# Mutating an antibody Fv against a ThiS family protein

The target is a ThiS family protein from Methanomassiliicoccales.

Target sequence: MTKVLFRTYGHPTHLVGGGQMDIEFPGVTVKDLLDELIKTFGDPMRKILYPKDGKFSEMLYVLINGSNMSYLDGLSSRLKDGDVVAVLPITAGG

Starting Fv, with heavy chain (HC) and light chain (LC) each numbered sequentially: VH: EVQLVESGGGLVQPGRSLRLSCAASGFTSSNFVFHWVRQAPGKGLEWVSGILWSVDFEGYADSVKGRFTISRDNAKNSLYLQMNSLRAEDTALYYCAKETPPTLGIKHFDVVWGQGTMVTVSS VL: DIQMTQSPSSVSASVGDRVTITCRATQGIKHALAWYQQKPGKAPKLLIYAASTLQSGVPSRFSGSGSGTDFTLTISSLQPEDFATYYCQQLGSFNGTFGGGTKVEIK

Folding the sequences together gives this model.
């Protein structure tokens, strides 16, 4: 079990109830964390994270201790106890 | 296509305040990070502050924390830097920059720069 | 904040020379590094991102390498238009700090 502080901004804040929470999950990767979030919060969270089946949103910015996961190993990026994971909307909208 | 125009620079005395503006145009999405980057005369680039365009998430260089405040007005396509308690070492050309960060689906990274606005802090 | 140490601070070189510039980060940033070129009176121009990916329109004589803490920009055969100042920027955190710069001058 890995334990992280999960922070949200924008629309996901409604689902998480205050914009941040400690979350404990089986596994060690960002994907494992996201799977646990979907398990906890259901289909509304799945639609936010994976609006196209099987493909992580092109509209989200994920920071691991301030570092953009796109510069790391993406969804396979490894997490450890005490990490801060922020999910932020980066939306194309006009 | 994307254009950034900084304004609000000038000569000010130490301890005074100044507000910089950056007018942005030519972009069609809110999926960006905006930055202030400064360059003292004859010196290198120094990151000052950044803010997400979509939500209130910002950061500051240690040298300006507590004195400078970045903000945005999405309706006016404008970025601001409120600079309080100015010091001689804040003298620099201040650039506004627009970063397009990569995501898992969009691998492209880009940065568009304005022309800069000069701030001189001198007695 | 992650600090960047860039070296050398300047280099004198001739057209055709190979020029190597290095940056070192105070902590690991994987591949999250950009290189910029700046000519006098102009805003910086992005050359390389993700440590080694050439930006569109940048000549192939520019290359970047490295990961973790140590990064290198190489100009394989210096051209007259390459006399400029070069900066690295770490993108491993939101507070994206720059190296101190390297001025490439004509010998």

All structures and binding changes here are computed predictions, not measurements.

## Step 1: HC Gly105His + LC Ser93Lys

HC Gly105His + LC Ser93Lys is predicted to boost binding. In CDR-H3, Gly105 only grazes target Glu58, whereas histidine lies against target Lys55 and Glu58 and hydrogen-bonds to the backbone of Phe56. In CDR-L3, position 93 stays marginal, and elsewhere HC Pro102 loses its packing with target Ser70.

The histidine's reach is a plausible explanation, but neither mutation is tested alone. Both are kept, forming the working design against which the next step is compared.

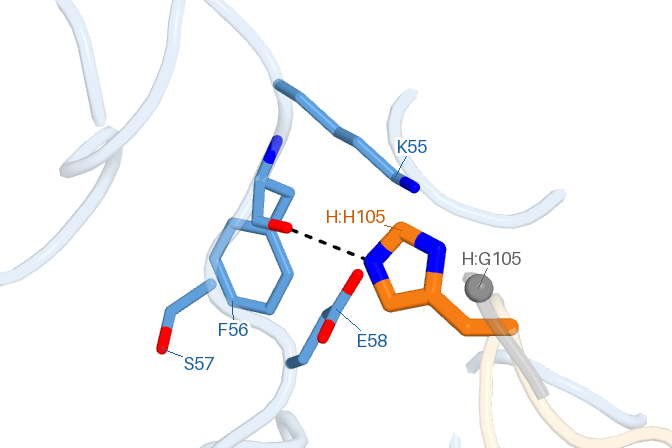
HC Gly105His with target Lys55, Phe56 and Glu58, showing the old side chain in gray, the new in orange and target residues in blue. Dashes in these pictures mark polar contacts in a single prediction; the description keeps to bonds found in a majority of the models.

## Step 2: HC Asp56Thr

HC Asp56Thr leaves predicted binding about the same. Either residue at this CDR-H2 position merely brushes target Tyr9, so the negative charge appears to matter little. The working design keeps aspartate.

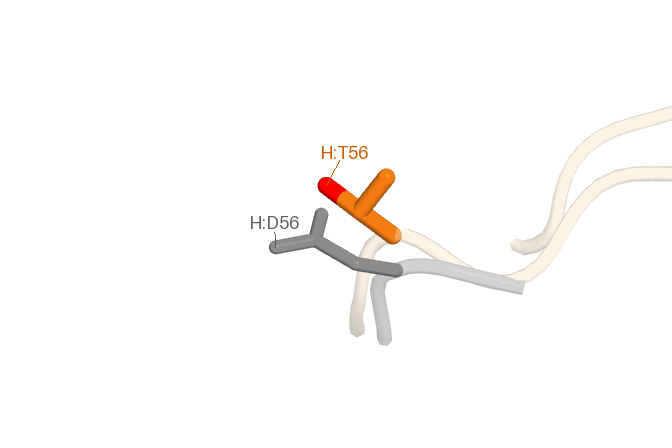
HC Asp56Thr, with the old binder laid onto the new pose and no target residue near enough to draw.

## Step 3: LC Ala32Tyr

LC Ala32Tyr brings a large predicted loss. The CDR-L1 alanine rests its methyl group against target Tyr71. With tyrosine, the complex cannot be modelled reliably, so the new contacts are unknown. A likely reason is that an aromatic ring overfills a space suited to a small side chain. Alanine stays.

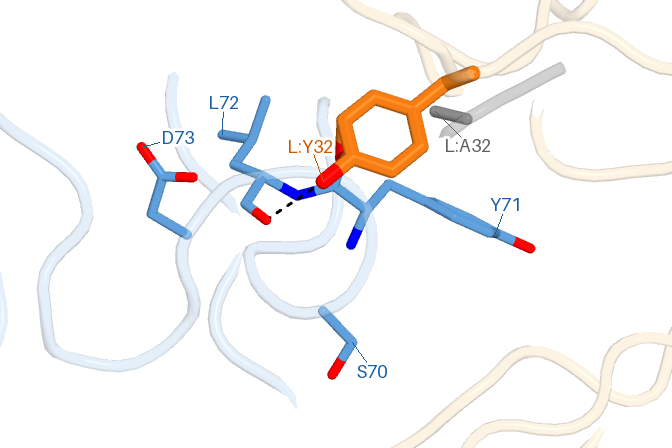
LC Ala32Tyr with target Ser70, Tyr71, Leu72 and Asp73.

## Step 4: HC Ser30Tyr + HC Pro101Glu

HC Ser30Tyr + HC Pro101Glu scores far below the working design. Ser30 in CDR-H1 has only faint contact with target Thr91 and Ala92, as does Pro101 in CDR-H3 with target Tyr61 and Asn68. The variant has no trustworthy binding geometry, and such light contacts do not explain why. Proline may help shape its loop, or the added bulk or charge may fit poorly. Both mutations are dropped.

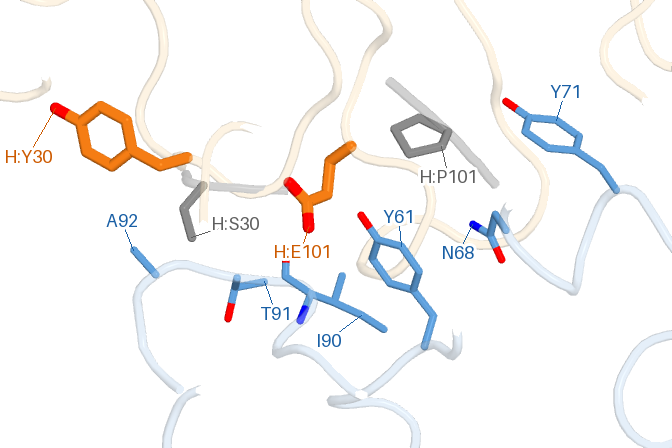
HC Ser30Tyr + HC Pro101Glu laid onto the earlier design's pose, with target Tyr61, Asn68, Thr91 and Ala92.

## Step 5: HC Asn31Leu + HC Val33Ile

With HC Asn31Leu + HC Val33Ile, the Fv is a better predicted binder. Both sit in CDR-H1. Leucine keeps the asparagine's contact with target Ile90 and adds target Tyr61. Isoleucine also reaches Tyr61, where the shorter valine has no consistent contact. Covering an aromatic ring with nonpolar side chains probably helps, although each mutation's share is unknown. Both join the working design.

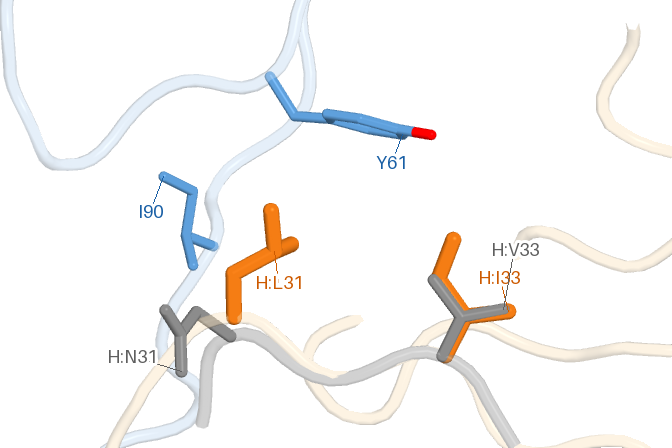
HC Asn31Leu + HC Val33Ile with target Tyr61 and Ile90, the old binder laid onto the new pose.

## Step 6: HC Leu104Val

HC Leu104Val is predicted to diminish binding. The CDR-H3 leucine nestles among target Phe56, Met69, Ser70, Gly74 and Leu75. Valine preserves the backbone hydrogen bond to Ser70, but its packing shrinks to Phe56 and Met69. Although also nonpolar, it seems too short to fill this largely hydrophobic patch. Leucine is retained.

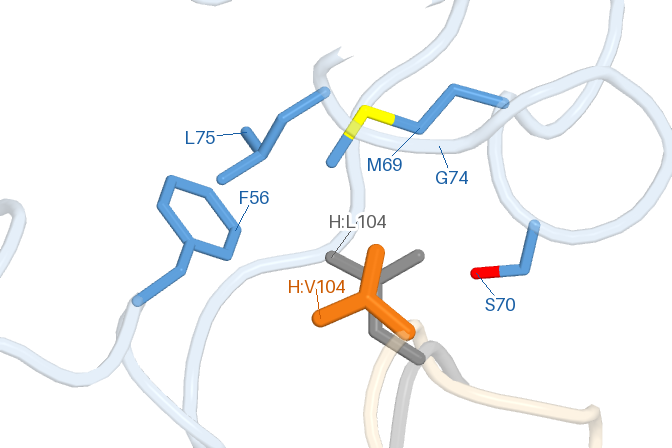
HC Leu104Val with target Phe56, Met69, Ser70, Gly74 and Leu75.

## Step 7: HC Phe109Pro + LC Leu91Tyr

HC Phe109Pro + LC Leu91Tyr makes a far poorer predicted binder. Beforehand, Leu91 in CDR-L3 leans on target Tyr71, and Phe109 in CDR-H3 skims the same residue. Afterwards, the Fv's placement is too uncertain to read contacts. Proline could distort CDR-H3, or tyrosine could crowd the target's ring. Neither is kept.

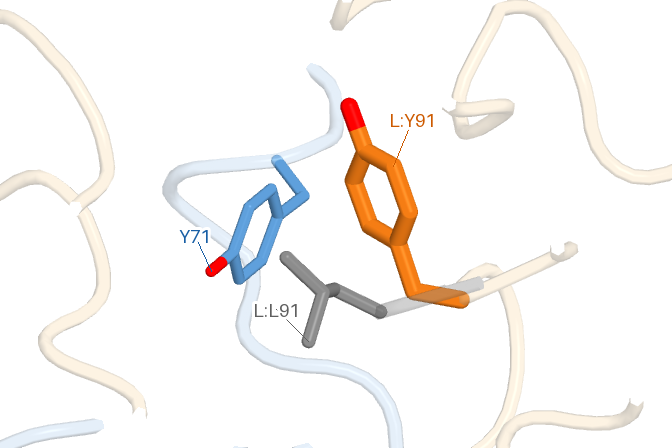
LC Leu91Tyr with target Tyr71.

## Step 8: LC Gly92Leu

LC Gly92Leu yields a large predicted gain. The CDR-L3 glycine offers just a backbone hydrogen bond to target Ser67. Leucine settles against target Ser67 and Leu72, and its backbone bonds to that of target Asn68. Neighbouring LC Lys93 now also presses against Ser67.

This mutation comes alone, so the gain is its own, probably from covering unused target surface while pairing the backbones. It enters the working design.

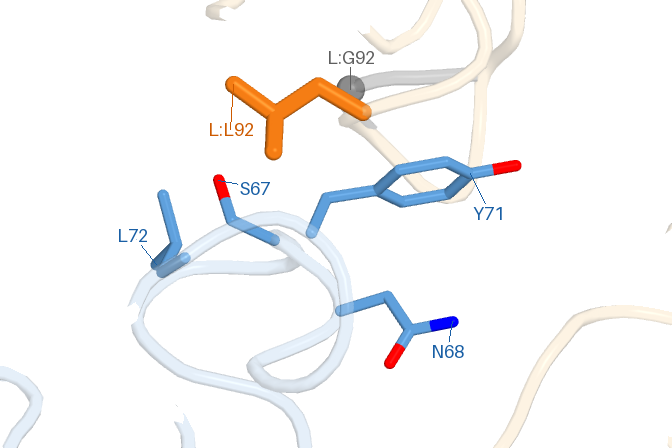
LC Gly92Leu with target Ser67, Asn68, Tyr71 and Leu72.

## Step 9: LC His31Lys

LC His31Lys scores about level with the working design. Neither side chain at this CDR-L1 position holds a lasting contact with the target, which fits the result. HC Leu104 picks up contact with target Gly74 to no evident benefit. Histidine stays.

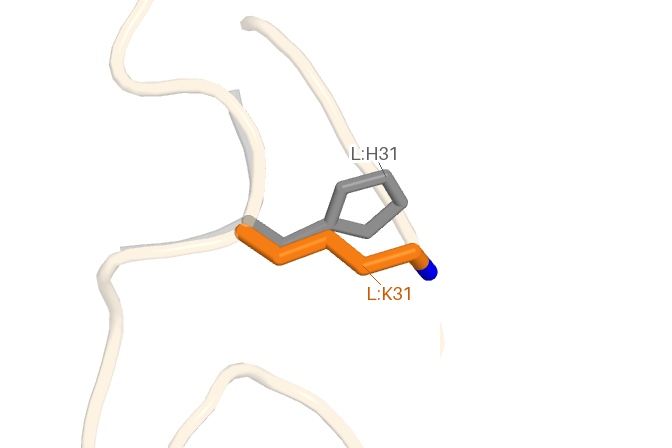
LC His31Lys, with no target residue close enough to show.

## Step 10: HC Phe57Tyr + LC Phe94Ile

Predicted binding is essentially unchanged by HC Phe57Tyr + LC Phe94Ile. In CDR-H2, either ring covers target Tyr9, Leu63 and Leu88. In CDR-L3, isoleucine loses the phenylalanine's backbone hydrogen bond with target Gly66.

Elsewhere, HC Leu31 gains a backbone bond with target Ile90, while HC Ile33 leaves target Tyr61 and LC Lys93 loses its hydrogen bond to target Ser67. These shifts may offset one another. The pair is set aside.

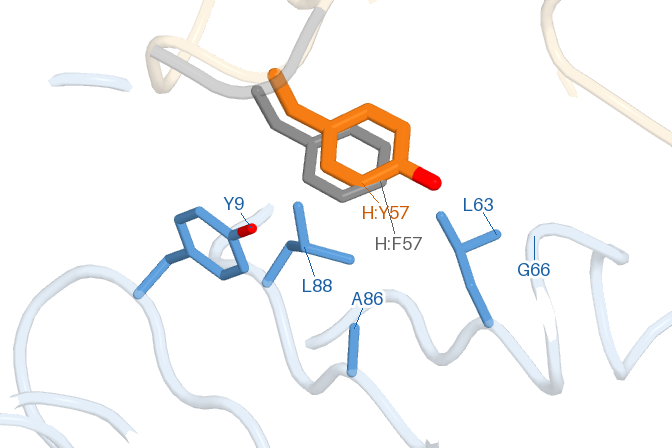
HC Phe57Tyr with target Tyr9, Leu63 and Leu88.

## Step 11: HC Leu31Arg + LC Leu91Asp

HC Leu31Arg + LC Leu91Asp gives neither a predicted gain nor a loss. Arginine holds on to target Ile90 but gives up Tyr61. Aspartate remains against target Tyr71 and adds a hydrogen bond to it, while LC Lys30 slips off target Leu72. Tyrosine's hydroxyl can partner a carboxylate, which may explain why a charge is tolerated here. The working design is unchanged.

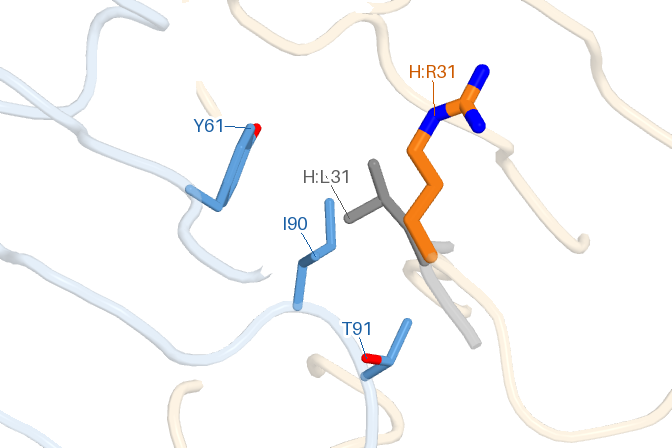
HC Leu31Arg with target Tyr61, Ile90 and Thr91.

## Step 12: HC Leu31Gly + HC Val55Leu

HC Leu31Gly + HC Val55Leu scores below the working design. Glycine trades side-chain contact with target Tyr61 and Ile90 for a backbone hydrogen bond with Ile90. In CDR-H2, position 55 keeps target Pro89 but shifts from Tyr9 to Leu88. Lost packing at either site, or glycine's flexibility, could be responsible. Both mutations are discarded.

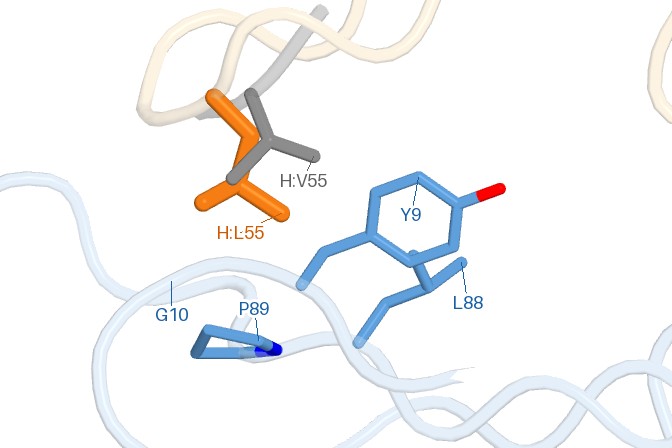
HC Val55Leu with target Tyr9, Gly10, Leu88 and Pro89.

## Step 13: HC Trp53Arg + LC Leu92Ala

HC Trp53Arg + LC Leu92Ala is predicted to diminish binding sharply. Alanine's backbone hydrogen-bonds with target Ser67 and Asn68, but the leucine's packing against Ser67 and Leu72 is gone. In CDR-H2, Trp53 has no persistent target contact, and arginine only just reaches target Ala92.

The result agrees with step 8 in suggesting that the leucine side chain matters, though losing tryptophan might also unsettle its loop. Neither mutation is carried forward.

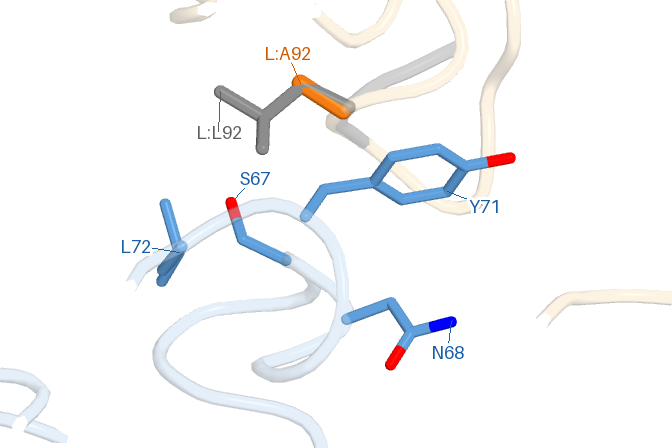
LC Leu92Ala with target Ser67, Asn68, Tyr71 and Leu72.

## Step 14: HC Ser30Met + HC Leu52Phe

HC Ser30Met + HC Leu52Phe is a comparable predicted binder. Methionine loses the serine's contact with target Thr91 and only grazes Ile90. In CDR-H2, phenylalanine adds target Leu63 to the leucine's partners, Tyr61 and Leu88. HC Leu31 gains a backbone bond with target Ile90, but HC Ile33 loses Tyr61. The exchanges may balance, and the pair is not adopted.

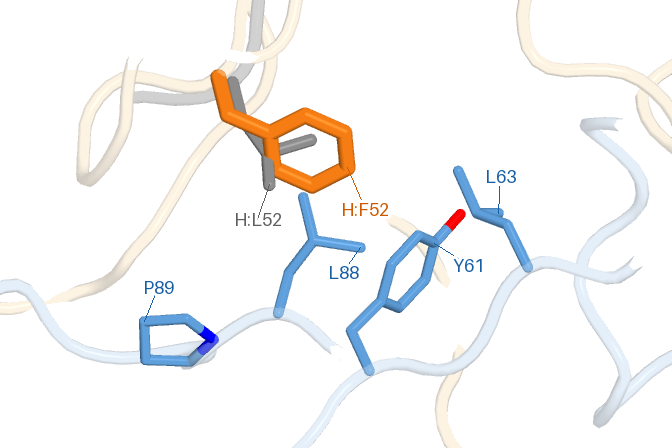
HC Leu52Phe with target Tyr61, Leu63, Leu88 and Pro89.

## Step 15: HC Leu31Arg

On its own, HC Leu31Arg makes little difference to predicted binding. Arginine again keeps target Ile90 and loses Tyr61, as HC Leu52 also parts from that tyrosine. Contact between HC position 31 and Tyr61 therefore looks dispensable. Comparison with step 11 suggests that LC Leu91Asp is roughly neutral too, at least alongside arginine. Leucine stays.

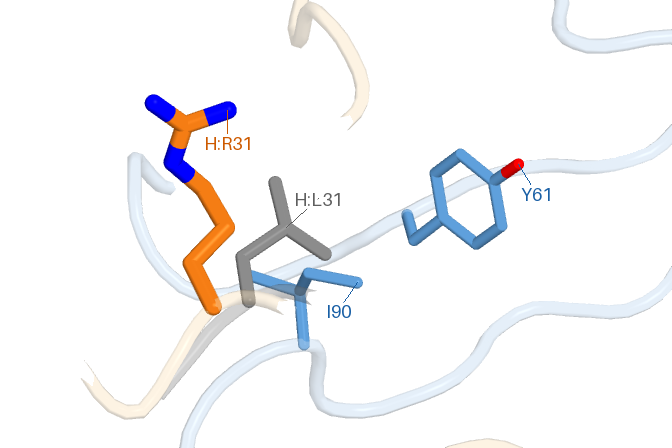
HC Leu31Arg with target Tyr61 and Ile90.

## Step 16: HC Leu31Phe + HC Pro102Leu

HC Leu31Phe + HC Pro102Leu scores on a par with the working design. Phenylalanine meets target Tyr61 and Ile90 as leucine does. In CDR-H3, Leu102 preserves the proline's contact with target Tyr71 and its backbone bond to Asn68, but not the bond to Ser70. The backbone of HC Leu104 bonds to Ser70 instead, perhaps compensating, while HC Leu52 loses Tyr61. Neither mutation is taken up.

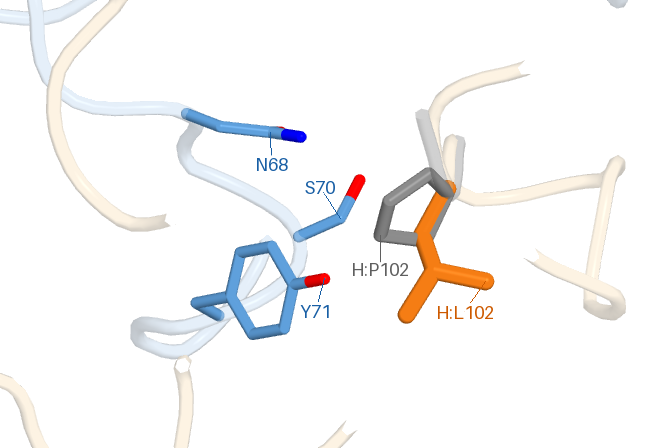
HC Pro102Leu with target Asn68, Ser70 and Tyr71.

## Step 17: HC Leu52Gln + LC Phe94Ser

HC Leu52Gln + LC Phe94Ser produces a predicted loss. Glutamine still lies against target Tyr61 and Leu88 and adds a hydrogen bond to Tyr61. Serine loses the backbone pairing with target Gly66. HC Ile33 and Pro101 both leave Tyr61, while HC Pro102, Thr103 and Leu104 gain contacts with target Ser70.

New hydrogen bonds do not guarantee improvement, since polar groups must shed water to form them. That cost may apply here, though the serine could equally be responsible. Both are dropped.

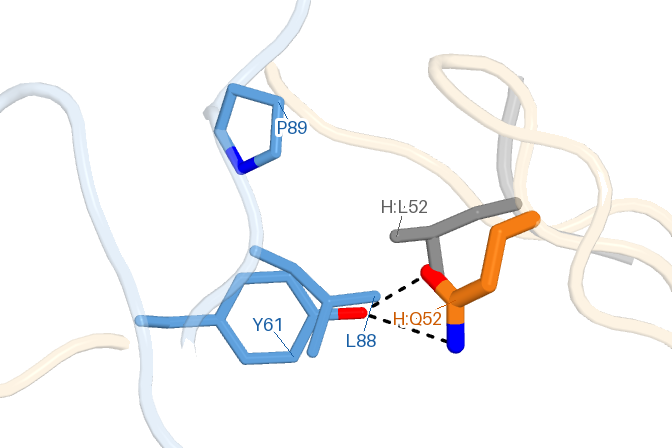
HC Leu52Gln with target Tyr61, Leu88 and Pro89.

## Step 18: HC Leu31Ser

With HC Leu31Ser, predicted binding holds about steady. Serine retains target Ile90 and loses Tyr61, much like arginine. This tolerance hints that HC Val33Ile matters more in step 5, although it is never tested alone. The working design keeps leucine.

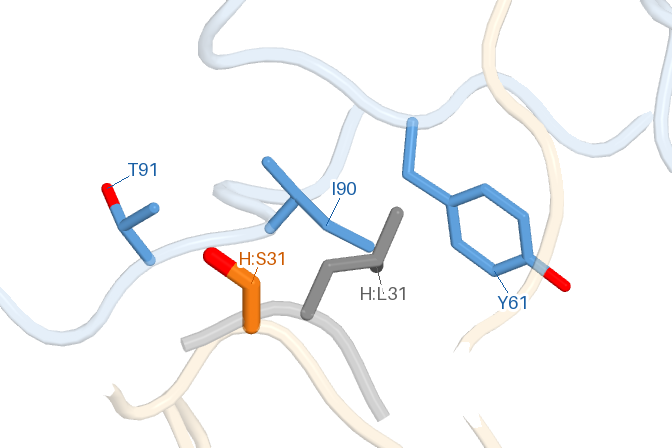
HC Leu31Ser with target Tyr61, Ile90 and Thr91.

## The final design and what the target wants

The best design overall is the working design from step 8, a far better predicted binder than the start. It carries HC Asn31Leu + HC Val33Ile + HC Gly105His + LC Gly92Leu + LC Ser93Lys.

Final sequence: VH: EVQLVESGGGLVQPGRSLRLSCAASGFTSSLFIFHWVRQAPGKGLEWVSGILWSVDFEGYADSVKGRFTISRDNAKNSLYLQMNSLRAEDTALYYCAKETPPTLHIKHFDVVWGQGTMVTVSS VL: DIQMTQSPSSVSASVGDRVTITCRATQGIKHALAWYQQKPGKAPKLLIYAASTLQSGVPSRFSGSGSGTDFTLTISSLQPEDFATYYCQQLLKFNGTFGGGTKVEIK

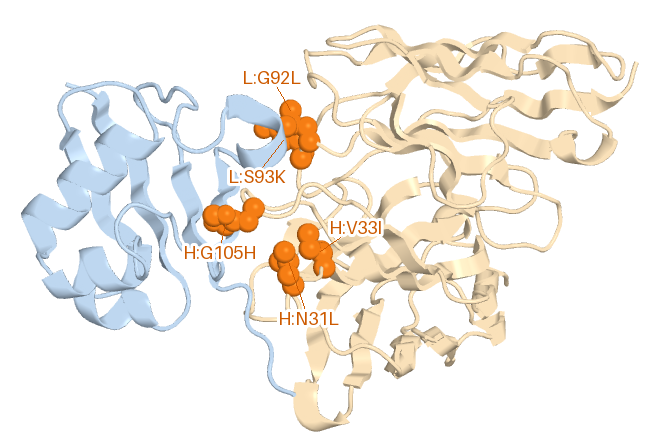
The final complex, with the target pale blue, the binder pale orange and side chains that differ from the start as orange spheres.

The predictions favor nonpolar side chains sized to the surface they cover. The clearest cases are LC Leu92 against target Ser67 and Leu72, HC Leu104 among target Phe56, Met69 and Leu75, and the small LC Ala32 beside target Tyr71. They are also consistent with keeping HC positions 33, 52, 55 and 57 aliphatic or aromatic over the target face formed by Tyr9, Tyr61, Leu63, Leu88 and Pro89.

Polar contacts accompany this packing in the favored model. CDR-L3 hydrogen-bonds along target Asn65 to Asn68, and the HC Pro102 backbone bonds to target Asn68 and Ser70. HC His105 and Ser54 reach the target backbone at Phe56 and Pro89, respectively, and LC Lys30 forms a salt bridge with target Asp73. HC position 31 accepts varied side chains, and the swaps tried at HC 56 and LC 31 change little.

The predictions argue against a bulky ring at LC 32 or a shorter side chain at HC 104. With less certainty, because the mutations come in pairs, they discourage shrinking LC Leu92, placing tyrosine at LC 91 or proline at HC 109, charging HC 101, and making HC 52 and LC 94 polar together.